# Varying a nanobody against a MazG domain

The target is a bacterial NTP pyrophosphohydrolase MazG putative catalytic core domain-containing protein.

Target sequence: MALNHRAIGLANELGELSEIIVKIKKLPINNSKRINIIEELGDMCWYLAGVARFLGQDIKPKKVLQYQIHNASDLHQLITKMAIQIGKITEIIKAATYFGKPINCKELSTAFDKLVFAISYLCKTINVSLEAVLKKNIDKLRIRYPEKFTEEKALNRDRSQERKALSK

Starting nanobody, numbered sequentially along the chain: EVQLVESGGGLVQTGGSLRLSCTASGSISILKRMGWYRQVPGTQYELVAGIYSTGGTLYEDSVKGRFTISRDNAKNTLYLQMNSLKPEDTGMYYCAGRKRFDLIRSWGQGTQVTVSS

Here is the predicted structure of the unmutated complex.
Amino acid sequence: MALNHRAIGLANELGELSEIIVKIKKLPINNSKRINIIEELGDMCWYLAGVARFLGQDIKPKKVLQYQIHNASDLHQLITKMAIQIGKITEIIKAATYFGKPINCKELSTAFDKLVFAISYLCKTINVSLEAVLKKNIDKLRIRYPEKFTEEKALNRDRSQERKALSK
Amino acid sequence: EVQLVESGGGLVQTGGSLRLSCTASGSISILKRMGWYRQVPGTQYELVAGIYSTGGTLYEDSVKGRFTISRDNAKNTLYLQMNSLKPEDTGMYYCAGRKRFDLIRSWGQGTQVTVSS
């Protein structure tokens, strides 16, 4: 799957996540919304996994999560932080895809890390581990491809598409 | 490509009820999230109600408690039960959904809901 598809998919999933988050007026987050947030984060992480593979990085935070989300306003600002980083990822990938610029891997890695940090912070807020969110993403792929799915098949397809996009 | 066909719109008086239906050309169980969107003239499309394949629901604040989204996987049909309708609910209502990890959402043609005073 091409890197530009990953950037567009991240933006799409952020929009769906934001439709949930904007309706949260107070903490704690009720269980119905919590489950929906977990679904959207898993799909976001699937798109992010393509960027992770390109960078040779894991999807996990590089810093200790020290901040606390105290109210709905802090939660809404976290969405804004995710949007900023997805915008930077998209700009870098767009420049390479449509204008022939080499990918600035340092800038991409920085934006990736900040996005992973924001995702991890939301996970902490809803009392779920990022690892659990990533595992649910694998289970969703098995639903889509029940008879032929393996984790290796999904990963190999993504890398092939990414290599093809990069070689152009 | 999933095709979506809406029905059930119409003219109703304030306080009335309508039930919108959205029939899919294929299995709705593989769609990530289906939803009902509305456009009030002069505004953007907004998600009125959503339902995930896992059963989780989401509602716009102004319709919560009055509208109920549901699905029937055997009939490949999404429903929106609209009770206690208000003139502010007037608009074009669209059914939409996509397969997980597809970037293009399929949309129905829309069905008009008009709530008279």

All structures and binding outcomes here are computed predictions, and none has been measured.

## 1. What does leucine 103 to threonine do?

The binder's Leu103, in CDR3, packs against target His5 and Ile8. Predicted affinity is essentially unchanged, so the starting design remains the incumbent. Threonine makes no persistent contact, suggesting that this packing contributes little at this stage.

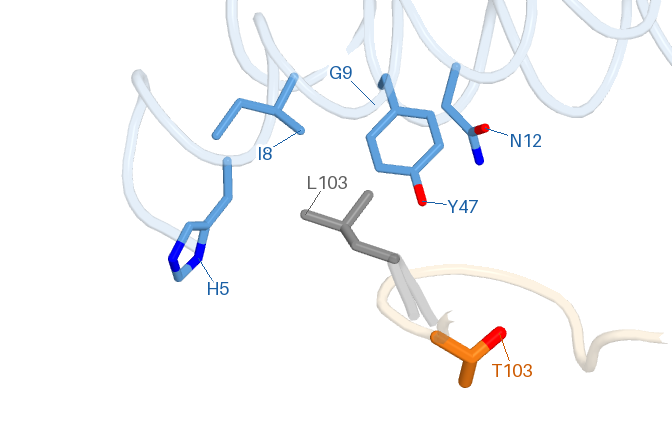
Leucine 103 to threonine near target His5 and Ile8, with the old side chain gray, the new one orange and target residues blue. Each close-up shows one of several predicted models, with close polar atoms joined by dashes; some don't hold up in repeat predictions, and the text doesn't count them.

## 2. What about glycine 56 to asparagine?

Gly56, in the binder's CDR2, only grazes target Asn36. The mutation brings a predicted gain and is carried forward. Asn56 hydrogen-bonds to target Ser32, including its backbone, and to Asn36. Elsewhere, binder Tyr37 gains a hydrogen bond to target Glu19, while binder Leu47 and Thr57 gain backbone bonds to target Lys23 and Ser32, respectively. An amide, able to donate and accept hydrogen bonds, probably suits this polar patch.

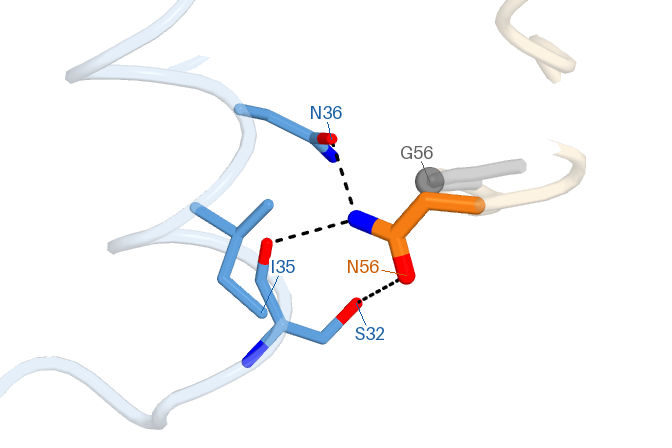
Glycine 56 to asparagine, with target Ser32, Ile35 and Asn36.

## 3. What follows from arginine 33 to isoleucine, arginine 98 to glycine and phenylalanine 101 to valine?

Binder Arg33 forms salt bridges with target Glu19 and Glu40, and Arg98 with Glu13 and Glu16. Binder Phe101 packs against target Asp43, Trp46, Tyr47 and Leu141. The result is a large predicted loss, with no reliable binding geometry. Losing both charge pairing and aromatic packing is a plausible cause.

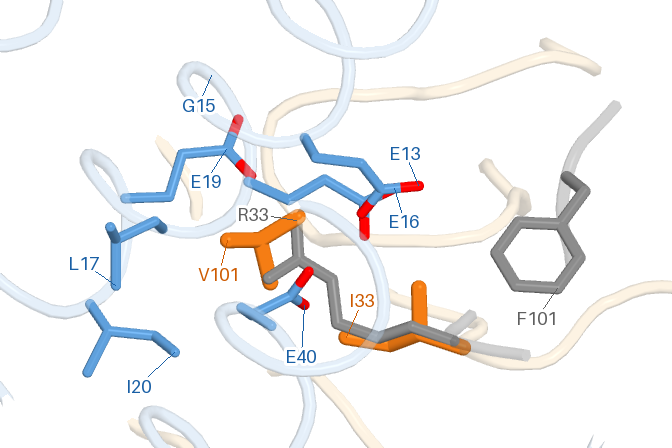
Phenylalanine 101 to valine and arginine 33 to isoleucine, overlaid on the earlier pose, with target Glu16, Glu19 and Glu40.

## 4. How does phenylalanine 101 to asparagine fare?

Besides that packing, binder Phe101 makes a backbone hydrogen bond to target Tyr47. The variant is predicted to bind worse. Asn101 keeps the bond but packs only against target Trp46, and binder Tyr37, Leu47 and Leu58 also lose contacts. A small polar group probably cannot fill this largely hydrophobic site as the ring does.

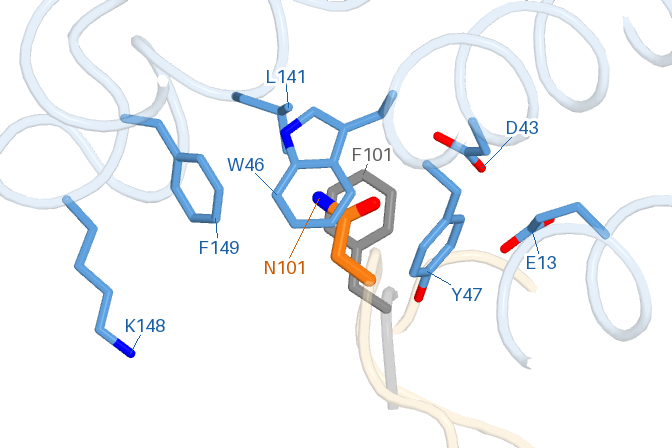
Phenylalanine 101 to asparagine, with target Asp43, Trp46, Tyr47 and Leu141.

## 5. What about arginine 100 to alanine, aspartate 102 to serine and leucine 103 to tyrosine?

Binder Arg100 forms salt bridges with target Glu39 and Asp43, Asp102 brushes Asn12 and Tyr47, and Leu103 packs against His5, Ile8 and Tyr47. Predicted affinity decreases. Ala100 packs against target Tyr145 instead, Ser102 stays marginal, and Tyr103 packs only against Ile8. Lost salt bridges and reduced packing could both contribute.

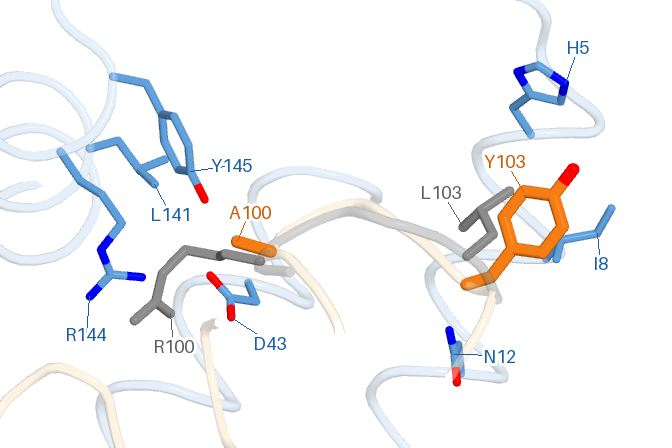
Leucine 103 to tyrosine and arginine 100 to alanine, with target His5, Ile8, Asp43 and Tyr145.

## 6. What does lysine 32 to alanine do?

Lys32, in the binder's CDR1, forms salt bridges with target Glu13, Glu16, Glu40 and Asp43. The mutation is predicted to destabilize the complex. Alanine has no lasting contact, and binder Leu47 loses its bond to target Lys23, although binder Arg100 gains packing against Lys140. The clustered carboxylates likely need a positive charge among them.

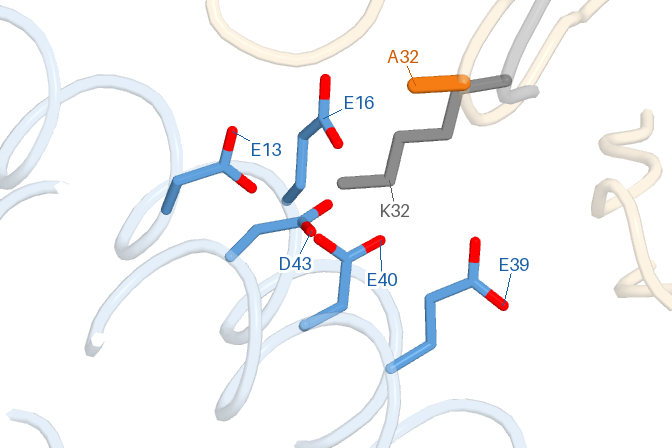
Lysine 32 to alanine, with target Glu13, Glu16, Glu40 and Asp43.

## 7. What comes of isoleucine 30 to asparagine, leucine 31 to phenylalanine and threonine 54 to asparagine?

None of these binder residues consistently touches the target. The variant is a better predicted binder and becomes the incumbent. Asn30 and Phe31 also lack stable contacts, and Asn54 merely skims target Ile35 and Lys168. The contacts do not explain the gain, and no single mutation can be credited.

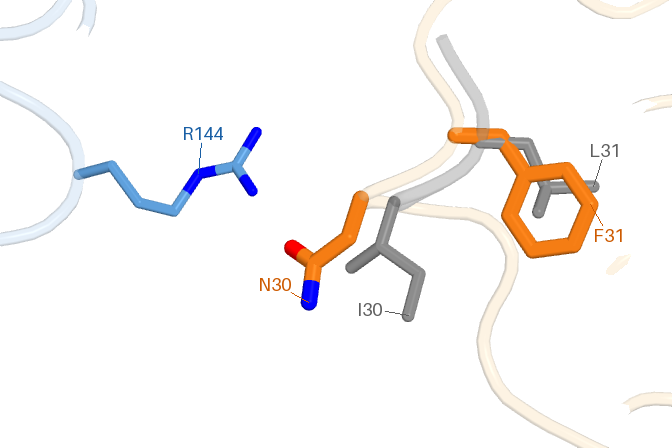
Isoleucine 30 to asparagine and leucine 31 to phenylalanine, with target Arg144.

## 8. What about lysine 32 to valine, serine 53 to tyrosine, leucine 58 to tryptophan and phenylalanine 101 to lysine?

Binder Lys32 sits in the acidic cluster, and Phe101 against target Asp43, Trp46 and Tyr47. Ser53 grazes target Lys168, and Leu58 packs against Ile20, Lys23 and Lys33. Predicted affinity falls sharply, and the model finds no convincing pose. Replacing Lys32 or Phe101 alone already brought predicted losses, so those positions are likely contributors.

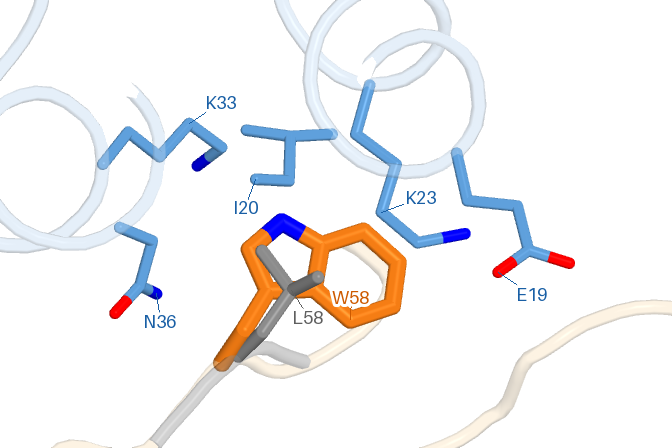
Leucine 58 to tryptophan, overlaid on the earlier pose, with target Ile20, Lys23 and Lys33.

## 9. What follows from asparagines 30, 54 and 56 to serine, plus leucine 103 to isoleucine?

Binder Asn30 and Asn54 contact little or nothing, Asn56 bonds to target Ser32 and Asn36, and Leu103 packs against His5, Ile8 and Tyr47. This is a poorer predicted binder. Ser30 and Ser54 make no steady contact, Ser56 bonds only to target Asn36, and Ile103 loses the Tyr47 packing. Serine may be too short to span the polar patch, though its effect is not isolated.

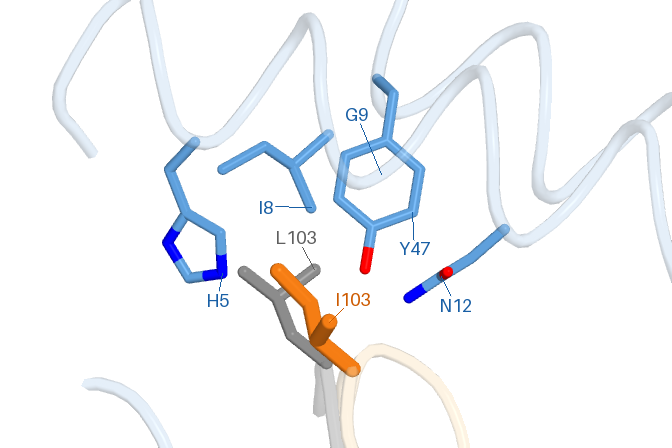
Leucine 103 to isoleucine, with target His5, Ile8 and Tyr47.

## 10. How do threonine 57 to glutamine, arginine 98 to histidine and leucine 103 to threonine fare?

Binder Thr57 makes backbone hydrogen bonds to target Ser32 and Asn36, Arg98 pairs with Glu13 and Glu16, and Leu103 packs against His5, Ile8 and Tyr47. The variant is predicted to bind far worse. Its pose shifts: Gln57 only brushes its partners, His98 bonds to and packs against target Glu16, and Thr103 packs only against Ile8. Weakening several contacts together may unseat the binder.

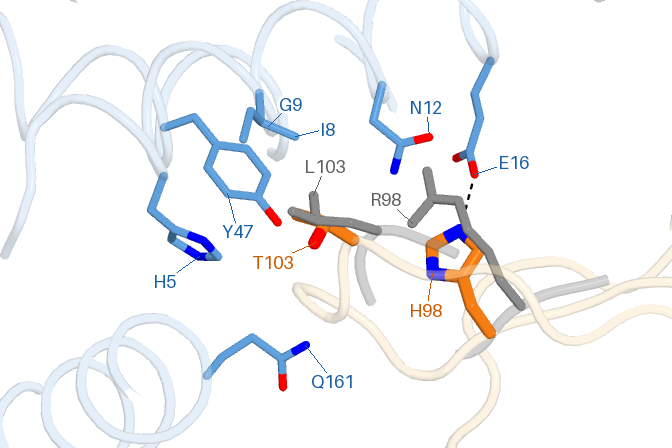
Leucine 103 to threonine and arginine 98 to histidine, with target His5, Ile8, Glu16 and Tyr47.

## 11. What about asparagine 30 to tyrosine, arginine 33 to asparagine, leucine 58 to serine and arginine 100 to alanine?

Binder Asn30 has no regular partner, and Leu58 packs against target Ile20, Lys23 and Lys33. Arg33 pairs with target Glu19 and Glu40, and Arg100 with Glu39 and Asp43, despite nearby positive residues. A large predicted loss follows, with no trustworthy pose. Stripping arginines from an acidic interface plausibly contributes, as may the lost leucine packing.

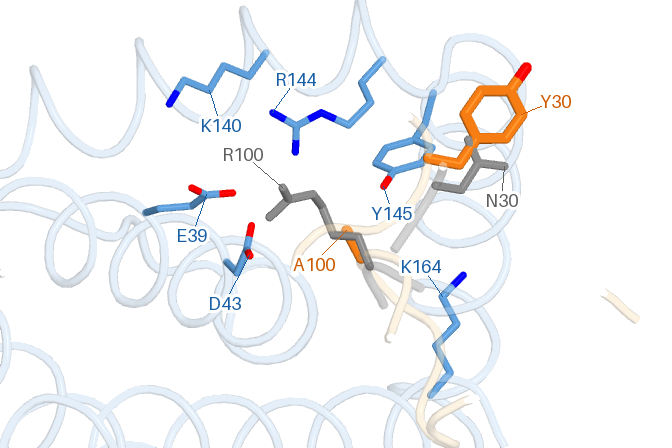
Arginine 100 to alanine and asparagine 30 to tyrosine, with target Glu39, Asp43, Lys140 and Arg144.

## 12. What comes of threonine 57 to glutamine, tyrosine 59 to tryptophan, arginine 98 to histidine and isoleucine 104 to serine?

Binder Thr57 bonds through its backbone to target Ser32 and Asn36, Tyr59 grazes Lys23, Arg98 pairs with Glu13 and Glu16, and Ile104 has no steady contact. Predicted affinity increases, making this the incumbent.

Gln57 keeps the backbone bonds, His98 hydrogen-bonds to target Glu16, and Trp59 and Ser104 remain peripheral. Binder Leu47 stops packing against target Glu19, and binder Lys64 no longer lies near the like-charged target Lys33. Reduced repulsion might help, but the cause is unclear. Gln57 and His98 also appeared in variant 10, so their accompanying mutations seem to matter.

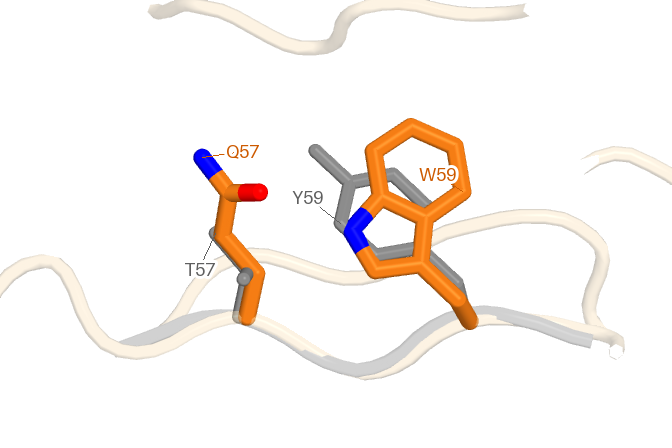
Threonine 57 to glutamine and tyrosine 59 to tryptophan, with no target residue close enough to be drawn.

## 13. What does leucine 103 to alanine do?

Binder Leu103 rests against target His5, Ile8 and Tyr47. The outcome is a predicted loss. Alanine holds no contact, but neither did threonine in variant 1, where predicted affinity was unchanged. The leucine may matter more now that it also reaches target Tyr47.

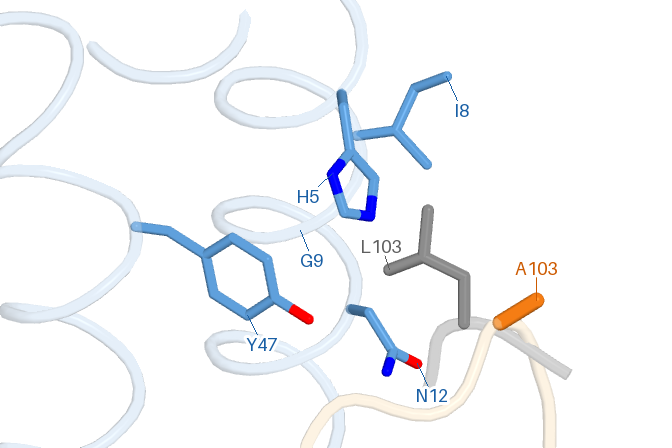
Leucine 103 to alanine, with target His5, Ile8 and Tyr47.

## 14. What about histidine 98 back to arginine?

Binder His98 hydrogen-bonds to target Glu16. Predicted affinity stays about level, and histidine is retained. Arginine restores salt bridges with target Glu13 and Glu16, so either side chain appears adequate. Histidine therefore probably did not drive the predicted gain in variant 12.

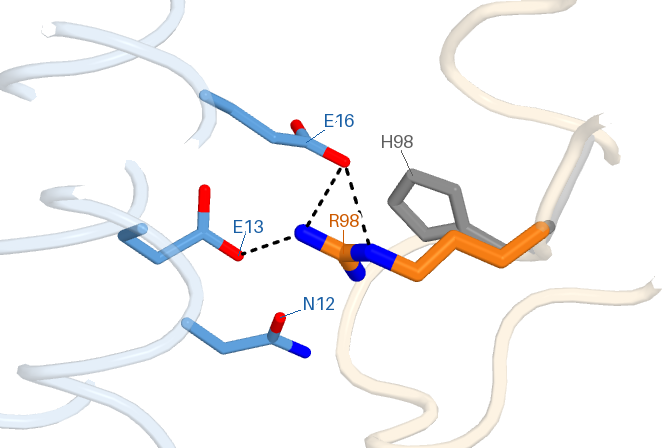
Histidine 98 to arginine, with target Asn12, Glu13 and Glu16.

## 15. How does arginine 105 to tyrosine fare?

Binder Arg105 forms a salt bridge with target Glu16. The mutation is predicted to destabilize the complex. Tyr105 hydrogen-bonds to target Asn12 and Glu16 and packs against Asn12, while binder Leu47 and His98 gain packing. These neutral contacts apparently cannot replace a positive charge beside the acidic cluster.

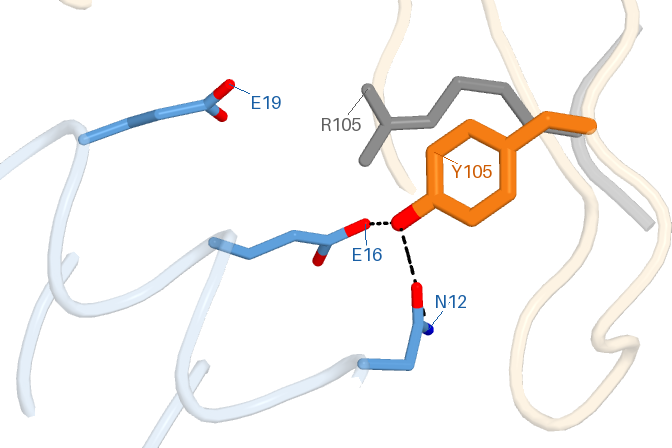
Arginine 105 to tyrosine, with target Asn12, Glu16 and Glu19.

## 16. What follows from lysine 32 to histidine, histidine 98 to tyrosine and aspartate 102 to tryptophan?

Binder Lys32 pairs with the acidic cluster, His98 bonds to target Glu16, and Asp102 skims Tyr47. This is a much poorer predicted binder, and its placement is uncertain. Histidine is shorter than lysine and mostly neutral, so it probably leaves the cluster's charge unbalanced. The larger rings may also crowd the interface.

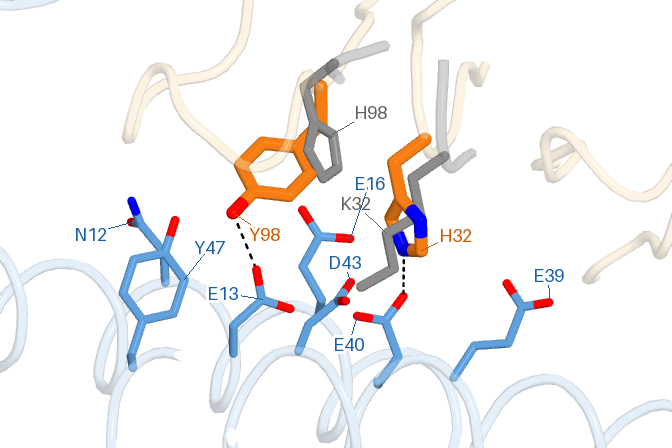
Lysine 32 to histidine and histidine 98 to tyrosine, with target Glu13, Glu16, Glu40 and Asp43.

## 17. What about asparagine 30 to threonine, phenylalanine 101 to tyrosine, leucine 103 to methionine and arginine 105 to glutamine?

Binder Asn30 brushes target Arg144, Phe101 packs against Asp43, Trp46 and Tyr47, Leu103 against His5, Ile8 and Tyr47, and Arg105 pairs with Glu16. The variant is predicted to bind worse.

Thr30 stays marginal. Tyr101 keeps the packing and bonds to target Asp43 and Asn137, but loses the backbone bond to Tyr47. Met103 trades target Tyr47 for Gly9 and Asn12, and Gln105 has no lasting contact. The missing charge at 105 is a plausible contributor, consistent with variant 15.

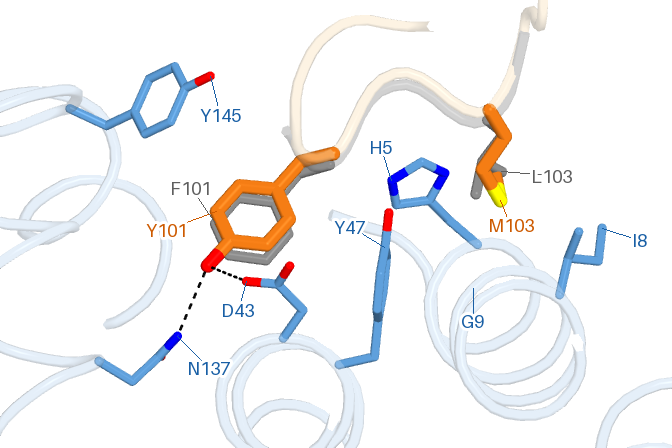
Phenylalanine 101 to tyrosine and leucine 103 to methionine, with target His5, Ile8, Asp43, Tyr47 and Asn137.

## Which design leads, and what does the target want?

Variant 12 is the overall best, and it also carries the mutations of variants 2 and 7. It is predicted to bind far better than the starting design, with moderate confidence in the modelled interface.

Final sequence: EVQLVESGGGLVQTGGSLRLSCTASGSISNFKRMGWYRQVPGTQYELVAGIYSNGNQLWEDSVKGRFTISRDNAKNTLYLQMNSLKPEDTGMYYCAGHKRFDLSRSWGQGTQVTVSS

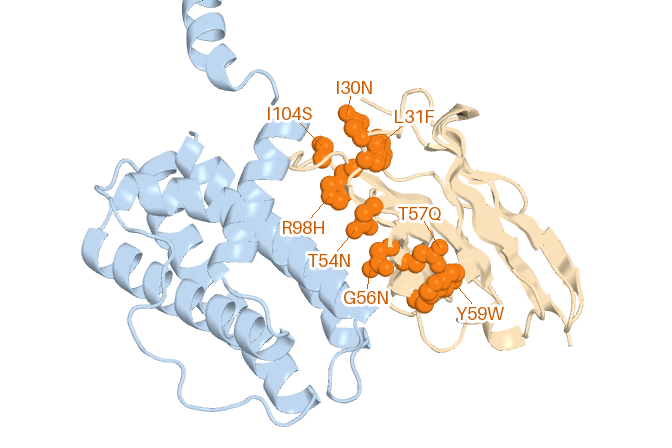
The whole final complex, with the target pale blue, the binder pale orange and side chains that differ from the start as orange spheres.

The predictions favor positive side chains facing the target's acidic helices. Binder Lys32 and Arg105 have the clearest support, since each was replaced alone. Arg33 and Arg100 also form salt bridges but were changed only in combinations. Position 98 accepts histidine or arginine.

Around this charged center, the predictions favor phenylalanine at binder position 101 against target Trp46 and Tyr47, leucine at 103 against His5, Ile8 and Tyr47, and asparagine at 56 for hydrogen bonds to Ser32 and Asn36. Binder Tyr37, Tyr52, Leu58 and Glu60 also contact the target, though none was tested alone.

The predictions argue against neutralizing binder positions 32 or 105, shrinking 101, cutting 103 down to alanine, or replacing several of these central residues together. Extra neutral contacts should not be assumed to make up for a lost salt bridge.